# Tuning a nanobody against a putative pre-16S rRNA nuclease

The target was a putative pre-16S rRNA nuclease, or possibly one domain of it: MKRYIALDIGDVRIGVARSDIMGIIASPLETINRKKVKSVKRIAEICKENDTNLVVVGIPKSLDGEEKRQAEKVREYIEKLKKEIENLEIIEVDERFSTVIADNILKELNKNGAIEKRKVVDKVAASIILQTYLDMKK

The starting binder was this 115-residue nanobody: QVQLVESGGGLVQAGGSLRLSCAASGFTLSIYAVYWYRQAPGKEREWVAAINTVLGRTEYADSVKGRFTISRDNAKNTVYLQMNSLKPEDTAVYYCYVRDGPDYWGQGTQVTVSA

Predicted structure:
Amino acid sequence: MKRYIALDIGDVRIGVARSDIMGIIASPLETINRKKVKSVKRIAEICKENDTNLVVVGIPKSLDGEEKRQAEKVREYIEKLKKEIENLEIIEVDERFSTVIADNILKELNKNGAIEKRKVVDKVAASIILQTYLDMKK
Amino acid sequence: QVQLVESGGGLVQAGGSLRLSCAASGFTLSIYAVYWYRQAPGKEREWVAAINTVLGRTEYADSVKGRFTISRDNAKNTVYLQMNSLKPEDTAVYYCYVRDGPDYWGQGTQVTVSA
């Protein structure tokens, strides 16, 4: 069986999550800063390191013009990934609320200020996207 | 300094129960999947149970399903493994494990189940 990788693609940062080899439990993996690294190449490295070409991508469904523009940016980025990663299998998931859910969960978990939310919110959102997909597959 | 510390192991008769704890310091378990593994003498380390602590999703190896329950207490930064109906085959050192780039393993806690 293969692991799944999930991406929460933002303008500045990309949250990355990974499943176990059985494809059951998702966990945050890393946050990629698009201004500090070549993110497409880093994602290709992550896929190779995890012996997978299965990538789940959250696509915001827009109820207004700004969210529609964000979805277009995400799809453009996916095309760049397809050019860099051979045999890439993209699975799109509706994720209108994953960032809000991640933020709310982190507020509750971070009562004592032990978590630097800005560094983890994106990869937690990616893990929510991935876990939602894995639970639907069952 | 990141540290995972297991506790709660011991000697118990078959049919008995134990509750293992995995407490973290320098690291916040609550956003990661946390795994229990075990290793019997002369055998390979094997997966036992996992929890996605963000969403509370749990999964178990077939050999322990229905007998073991993984849970969490985010306020204490601790994950638990409740082990019921213990069998001699459950005798092993139990480890908690988290991956956040690097792998983090605890030191292990011994569980011995006598006939």

Every structure and binding effect described here was predicted by computer rather than measured. Residues are numbered sequentially along each chain, not by an antibody scheme.

At the start, the binder's CDR1 lay against target Pro28, Leu109, Ile115, Val120 and Lys123. CDR2 covered target Ile24 to Ala26 and a helical surface including Ile105, Ile128, Gln131 and Asp135, while CDR3 reached target Arg18 and Lys123. Each mutant carried substitutions in the binder and was compared with the parent sequence, the best design up to that point.

## 1. Ser30Tyr and Thr58Tyr

Ser30 in CDR1 rested on target Leu109, and Thr58 in CDR2 grazed target Ile25. With both tyrosines in place, the binder was predicted to far outbind the parent sequence, and it became the new parent.

Tyr30 lay against target Leu109 and Ile115 and hydrogen-bonded to Asn110 and the Leu109 backbone. Tyr58 made no lasting contact, while binder Tyr35 gained a hydrogen bond to target Asp20. A ring covering hydrophobic surface plausibly helped, though neither substitution was tested alone.

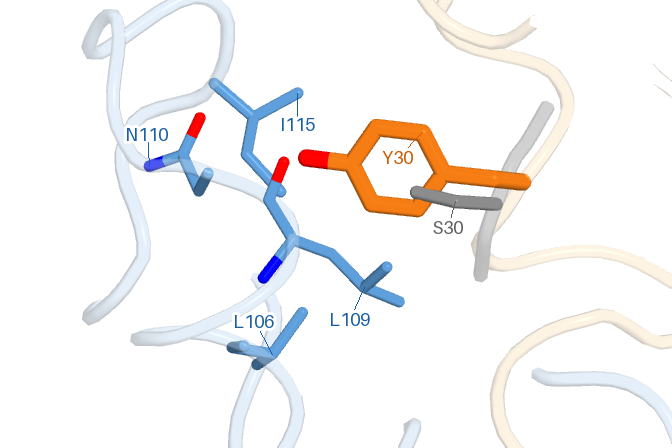
Ser30Tyr is shown near target Leu109, Asn110 and Ile115, with the old side chain gray, the new one orange and target residues blue. Only one of the repeated predictions is pictured each time, with dashes for its possible hydrogen bonds; only those that persist from model to model count as bonds in the text.

## 2. Tyr35Leu and Leu55Lys

Tyr35 in CDR1 hydrogen-bonded to target Asp20, and Leu55 in CDR2 nestled against target Ala26, Ile128 and Gln131. These substitutions pushed predicted binding sharply downward, so the parent stayed.

No reliable binding geometry emerged. Leucine cannot make that hydrogen bond, and lysine would bring charge into a largely nonpolar site, so either could have been responsible.

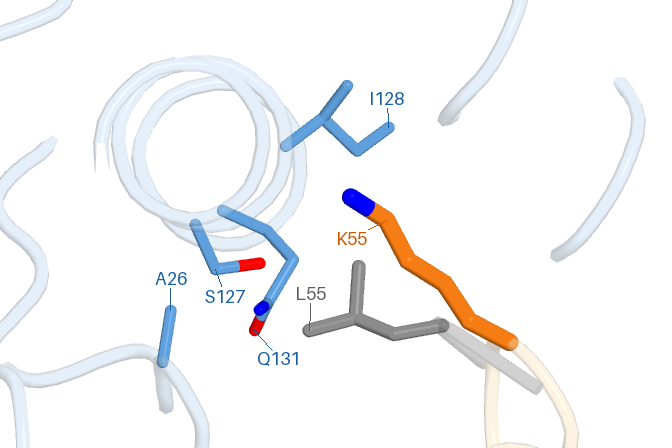
Leu55Lys is laid onto the earlier design's pose, beside target Ala26, Ser127, Ile128 and Gln131.

## 3. Thr53Ala, Arg99Tyr, Asp100Leu and Gly101Asp

Thr53 in CDR2 touched target Leu109. In CDR3, Arg99 contacted target Leu29, Asn50 and the like-charged Arg18, while Asp100 and Gly101 brushed target Lys123 and Leu29, respectively. This mutant's computed binding was stronger, and all four substitutions were carried forward.

Tyr99 lay along target Arg18, Ser19 and Asp20, while Ala53 and Leu100 made only glancing contacts. Asp101 formed a salt bridge with target Arg42 but sat near Glu30. Relief of the repulsion from Arg18 may have contributed.

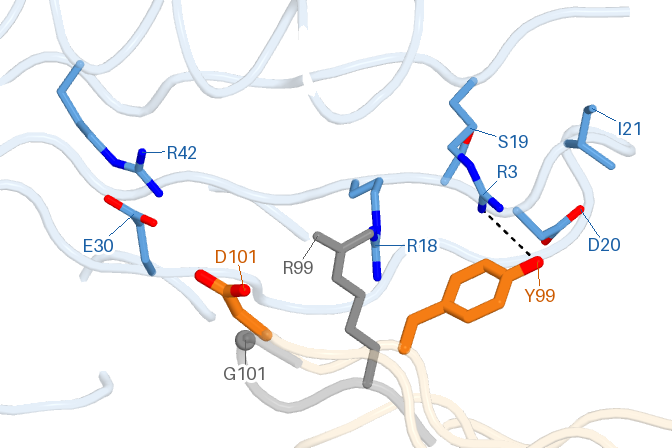
Arg99Tyr and Gly101Asp are shown with target residues including Arg18, Asp20, Glu30 and Arg42.

## 4. Asn52Asp and Leu100Val

Asn52 in CDR2 hydrogen-bonded to the backbone of target Ala26, and Leu100 skimmed target Arg18 and Leu29. The predicted change in binding was a large decrease, and the mutant was dropped.

Asp52 touched target Ile25 but lost the backbone bond, and Val100 remained peripheral. Unlike asparagine, charged aspartate has no side-chain hydrogen to donate, which may explain the loss.

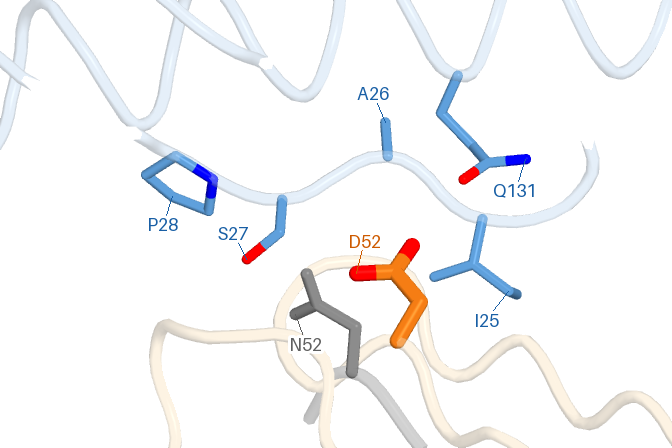
Asn52Asp is shown near target Ile25, Ala26 and Ser27.

## 5. Ala50Gly, Val54Asn, Tyr99Ser and Asp103Arg

In CDR2, Ala50 grazed target Ile25, and Val54 pressed on target Ile105 and Leu109. Tyr99 covered target Arg18 to Asp20, and Asp103 in CDR3 formed a salt bridge with Arg18. Computed affinity declined steeply, leaving the parent unchanged.

Asn54 kept only Ile105, and Ser99 traded packing for a hydrogen bond to Arg18. Arg103 found hydrogen bonds to target Glu49 and Asn50 but approached target Arg3 and Arg18. Repulsion and lost packing probably outweighed the new bonds.

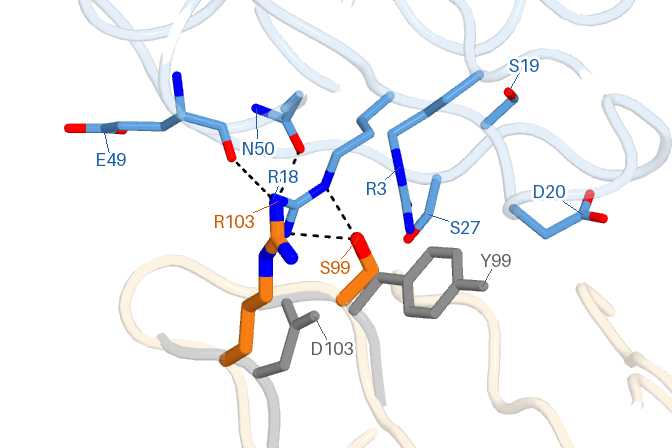
Tyr99Ser and Asp103Arg are shown with target residues including Arg3, Arg18, Glu49 and Asn50.

## 6. Tyr32Trp and Ala50Gln

Tyr32 in CDR1 leaned on target Pro28 and hydrogen-bonded to Lys123, while Ala50 lightly touched target Ile25. With these substitutions, the modelled binder fell far short of the parent sequence and was set aside.

The complex could not be placed with confidence. Both side chains grew, so crowding was a possible cause.

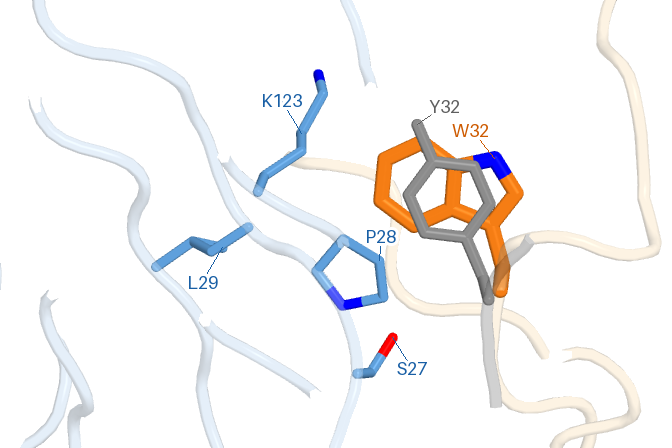
Tyr32Trp is shown near target Pro28 and Lys123.

## 7. Tyr32Arg, Ile51Leu, Glu59Leu and Tyr99Leu

Tyr32 contacted target Pro28 and Lys123, and Tyr99 lay along target Arg18 to Asp20. In CDR2, Ile51 brushed target Ile25, and Glu59 rested on target Ile24 and Ile25. Together, the substitutions drove predicted binding far down, and the parent stood.

The three leucines largely preserved the old contacts. Arg32 hydrogen-bonded to the Pro28 backbone but put positive charge beside Lys123, a likely liability.

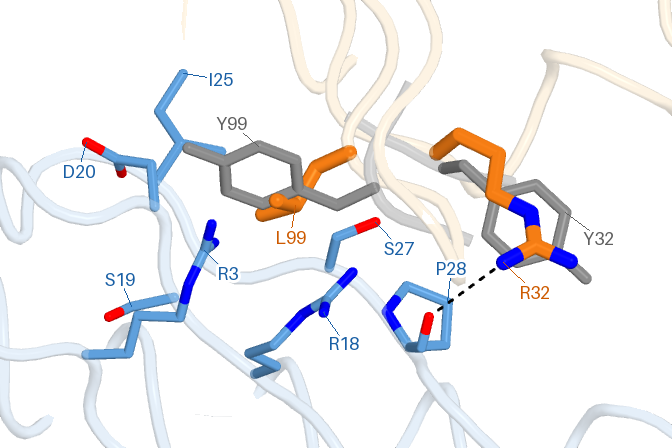
Tyr99Leu and Tyr32Arg are shown with target residues including Arg18, Asp20, Ser27 and Pro28.

## 8. Tyr30Ile, Tyr32Met, Val54Thr and Asp103Tyr

Tyr30 engaged target Leu109 and Ile115, and Tyr32 engaged target Pro28 and Lys123. Val54 touched target Ile105 and Leu109, and Asp103 paired with target Arg18. This mutant's predicted binding was much weaker, so it was discarded.

Ile30 and Thr54 both lost Leu109, Met32 lost the Lys123 bond, and Tyr103 found no stable partner. These losses probably added up.

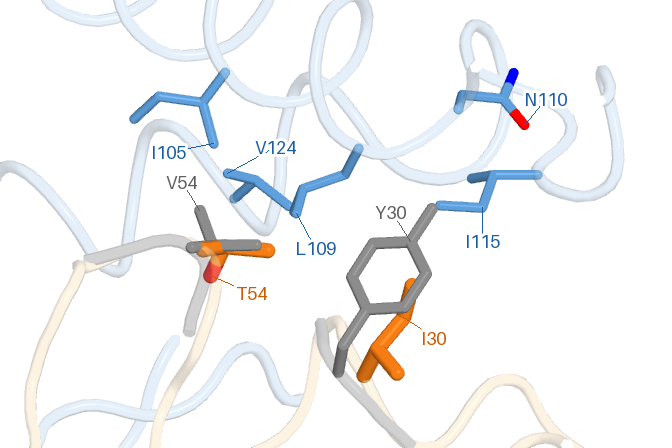
Val54Thr and Tyr30Ile are shown near target Ile105, Leu109 and Ile115.

## 9. Tyr30Gly, Tyr32Phe, Leu100Met and Asp103Arg

Tyr30, Tyr32 and Asp103 made the same parental contacts, including polar links to target Leu109, Lys123 and Arg18, respectively. Leu100 skimmed target Arg18 and Leu29. The computed result was a large drop in binding, and the parent was retained.

Gly30 scarcely reached Leu109, Phe32 kept Pro28 without the Lys123 bond, and Arg103 made no persistent contact. A new bond from the Met100 backbone to Arg18 apparently could not compensate.

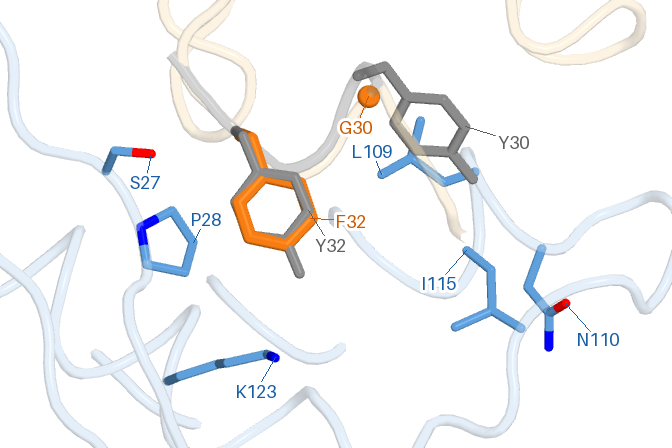
Tyr32Phe and Tyr30Gly are shown near target Pro28, Leu109, Ile115 and Lys123.

## 10. Glu59Leu and Leu100Lys

Glu59 lay on target Ile24 and Ile25, and Leu100 grazed target Arg18 and Leu29. Predicted affinity declined from that of the parent sequence, which was kept.

Leu59 retained both isoleucines, and the Lys100 backbone bonded to Arg18. These local contacts did not explain the decline, although binder Tyr30, Tyr35 and Trp47 each lost an interaction elsewhere.

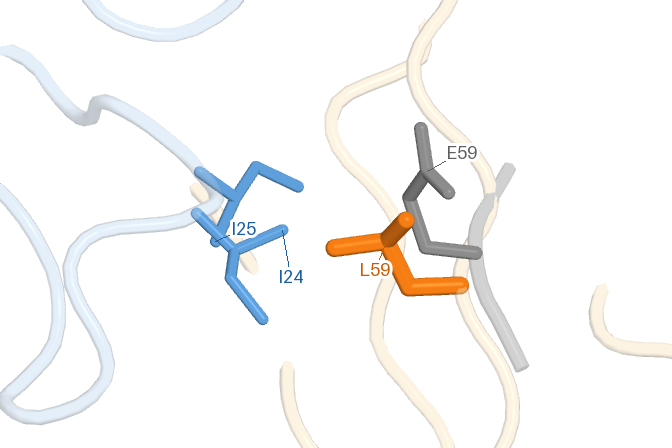
Glu59Leu is shown beside target Ile24 and Ile25.

## 11. Asp101Gly

Asp101 formed a salt bridge with target Arg42 while lying near the like-charged target Glu30. With glycine restored, the binder was predicted to outbind the parent sequence, and it took over as parent.

Gly101 only brushed target Leu29, but binder Tyr97 and Tyr99 gained hydrogen bonds to target Arg18 and Asn50, respectively. Removing repulsion or letting the loop resettle was apparently worth more than the salt bridge.

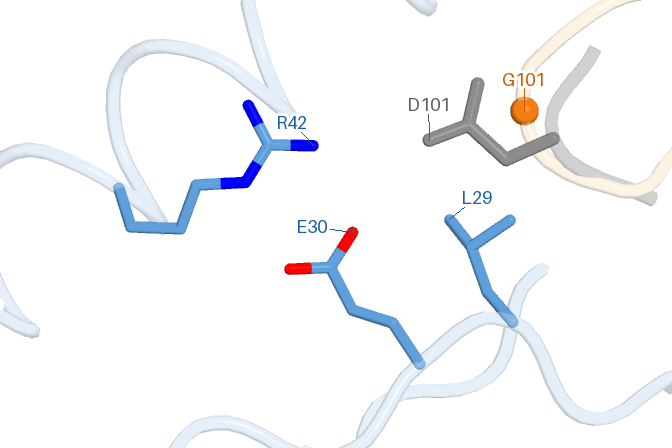
Asp101Gly is shown with target Leu29, Glu30 and Arg42.

## 12. Tyr30Phe

In this parent, Tyr30 rested on target Leu109 without its earlier hydrogen bonds. The substitution left predicted binding about where it was, so tyrosine stayed.

Phe30 contacted target Leu109, Asn110 and Ile115. This suggested that the ring mattered more than the hydroxyl.

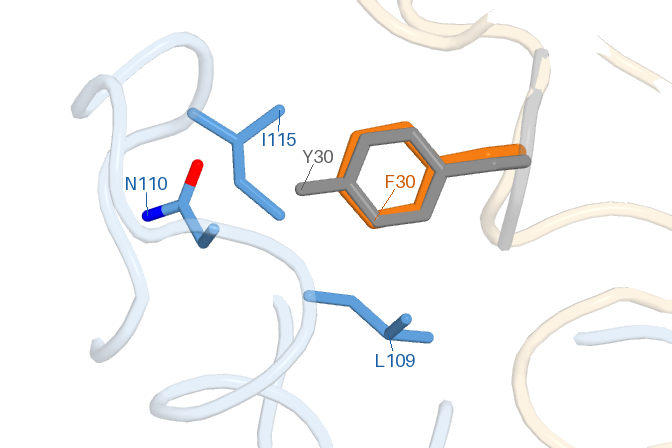
Tyr30Phe is shown beside target Leu109, Asn110 and Ile115.

## 13. Tyr35Arg, Val54His, Arg57Asn and Tyr99Arg

Tyr35 bonded to target Asp20, Val54 touched target Ile105, and Tyr99 contacted target Arg18, Leu29 and Asn50. Arg57 in CDR2 lay on target Ile25 and Gln131 and formed a salt bridge with Asp135, near Lys138. This mutant's modelled binding was far weaker, and it was not kept.

No dependable arrangement was found. Removing the salt bridge and returning positive charge near Arg18 were both plausible causes.

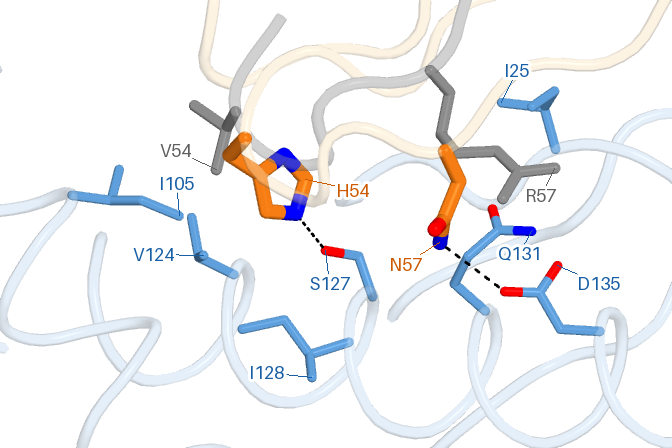
Arg57Asn and Val54His are shown with target residues including Ile105, Gln131 and Asp135.

## 14. Ile31Leu, Leu55Ile, Glu59Asp and Tyr99Ser

Ile31 in CDR1 sat on target Val120, and Leu55 on target Ala26, Ser127, Ile128 and Gln131. Glu59 spanned target Ile24 and Ile25, and Tyr99 met target Arg18, Leu29 and Asn50. The expected change in binding was a large decrease, so the parent remained.

Leu31 made only faint contacts, Ile55 lost Ala26 and Ser127, Asp59 lost Ile25, and Ser99 held only a bond to Arg18. Even conservative swaps seemed to loosen the fit.

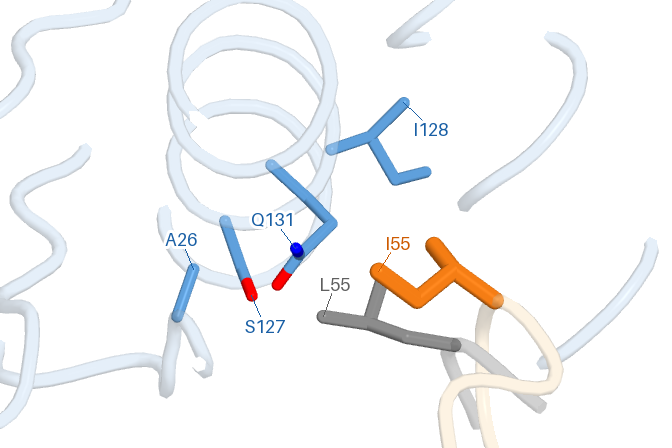
Leu55Ile is shown with target Ala26, Ser127, Ile128 and Gln131.

## 15. Ile31Phe and Val54Pro

Ile31 touched target Val120, and Val54 touched target Ile105. Computed affinity fell below that of the parent sequence, and neither substitution was adopted.

Phe31 added target Leu106 and Leu109, and Pro54 kept Ile105. However, binder Ala33 and Leu55 lost target Ile25 and Ala26, respectively, perhaps because the bulkier ring or rigid proline shifted the loops.

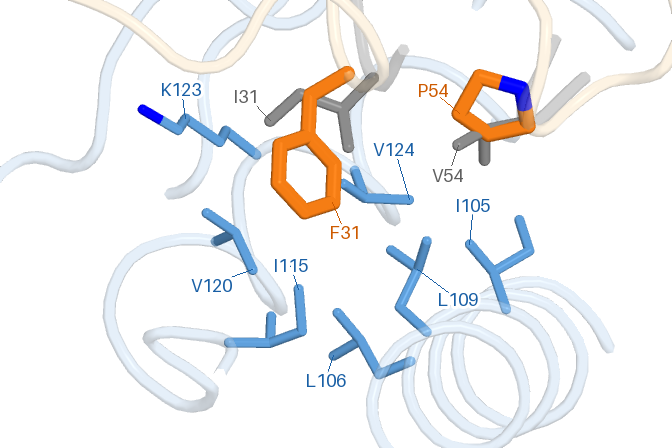
Ile31Phe and Val54Pro are shown with target residues including Ile105, Leu106, Leu109 and Val120.

## 16. Thr28Glu, Ile51Ala, Asn52Ala and Gly101Asp

Thr28 in CDR1, Ile51 and Gly101 lightly touched target Ile115, Ile25 and Leu29, respectively. Asn52 bonded to the target's Ala26 backbone. With these substitutions, the binder was predicted to underperform the parent sequence by a wide margin and was dropped.

Glu28 lay on Ile115, Ala51 lost contact, and Ala52 touched Ile25 without the backbone bond. Asp101 returned between target Arg42 and Glu30. That aspartate and the missing bond probably both hurt.

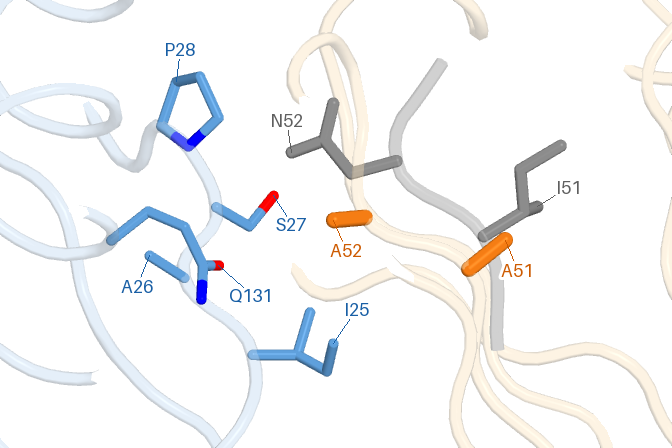
Asn52Ala and Ile51Ala are shown near target Ile25, Ala26 and Ser27.

## The best design and what the target favors

Mutant 11 was the best overall, carrying Ser30Tyr, Thr53Ala, Thr58Tyr, Arg99Tyr and Asp100Leu. It had a confidently modelled interface and was predicted to bind far better than the starting design.

Its sequence was: QVQLVESGGGLVQAGGSLRLSCAASGFTLYIYAVYWYRQAPGKEREWVAAINAVLGRYEYADSVKGRFTISRDNAKNTVYLQMNSLKPEDTAVYYCYVYLGPDYWGQGTQVTVSA

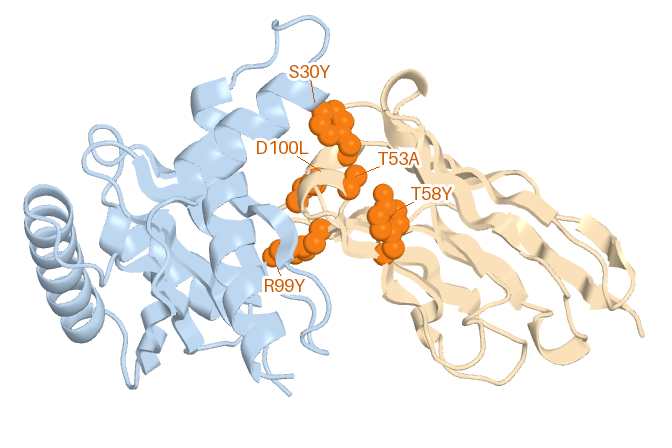
The whole final complex is shown with the target pale blue, the binder pale orange and side chains that differ from the start as orange spheres.

The predictions favored an aromatic ring at binder position 30 against target Leu109, and tyrosine at 99 beside target Arg18. They also favored keeping the aliphatic Ile31, Val54 and Leu55 against the target's helices. The preferred polar anchors were binder Tyr32 to target Lys123, Tyr35 to Asp20, Asn52 to the Ala26 backbone and Arg57 to Asp135. Most were changed only in combination, so their individual weights remained uncertain.

The predictions argued against positive charge near target Arg18 or Lys123, polar replacements at binder positions 54 and 55, and aspartate in place of Gly101. Extra contacts, even a salt bridge, were not favored when they came with nearby repulsion or disturbed the existing fit.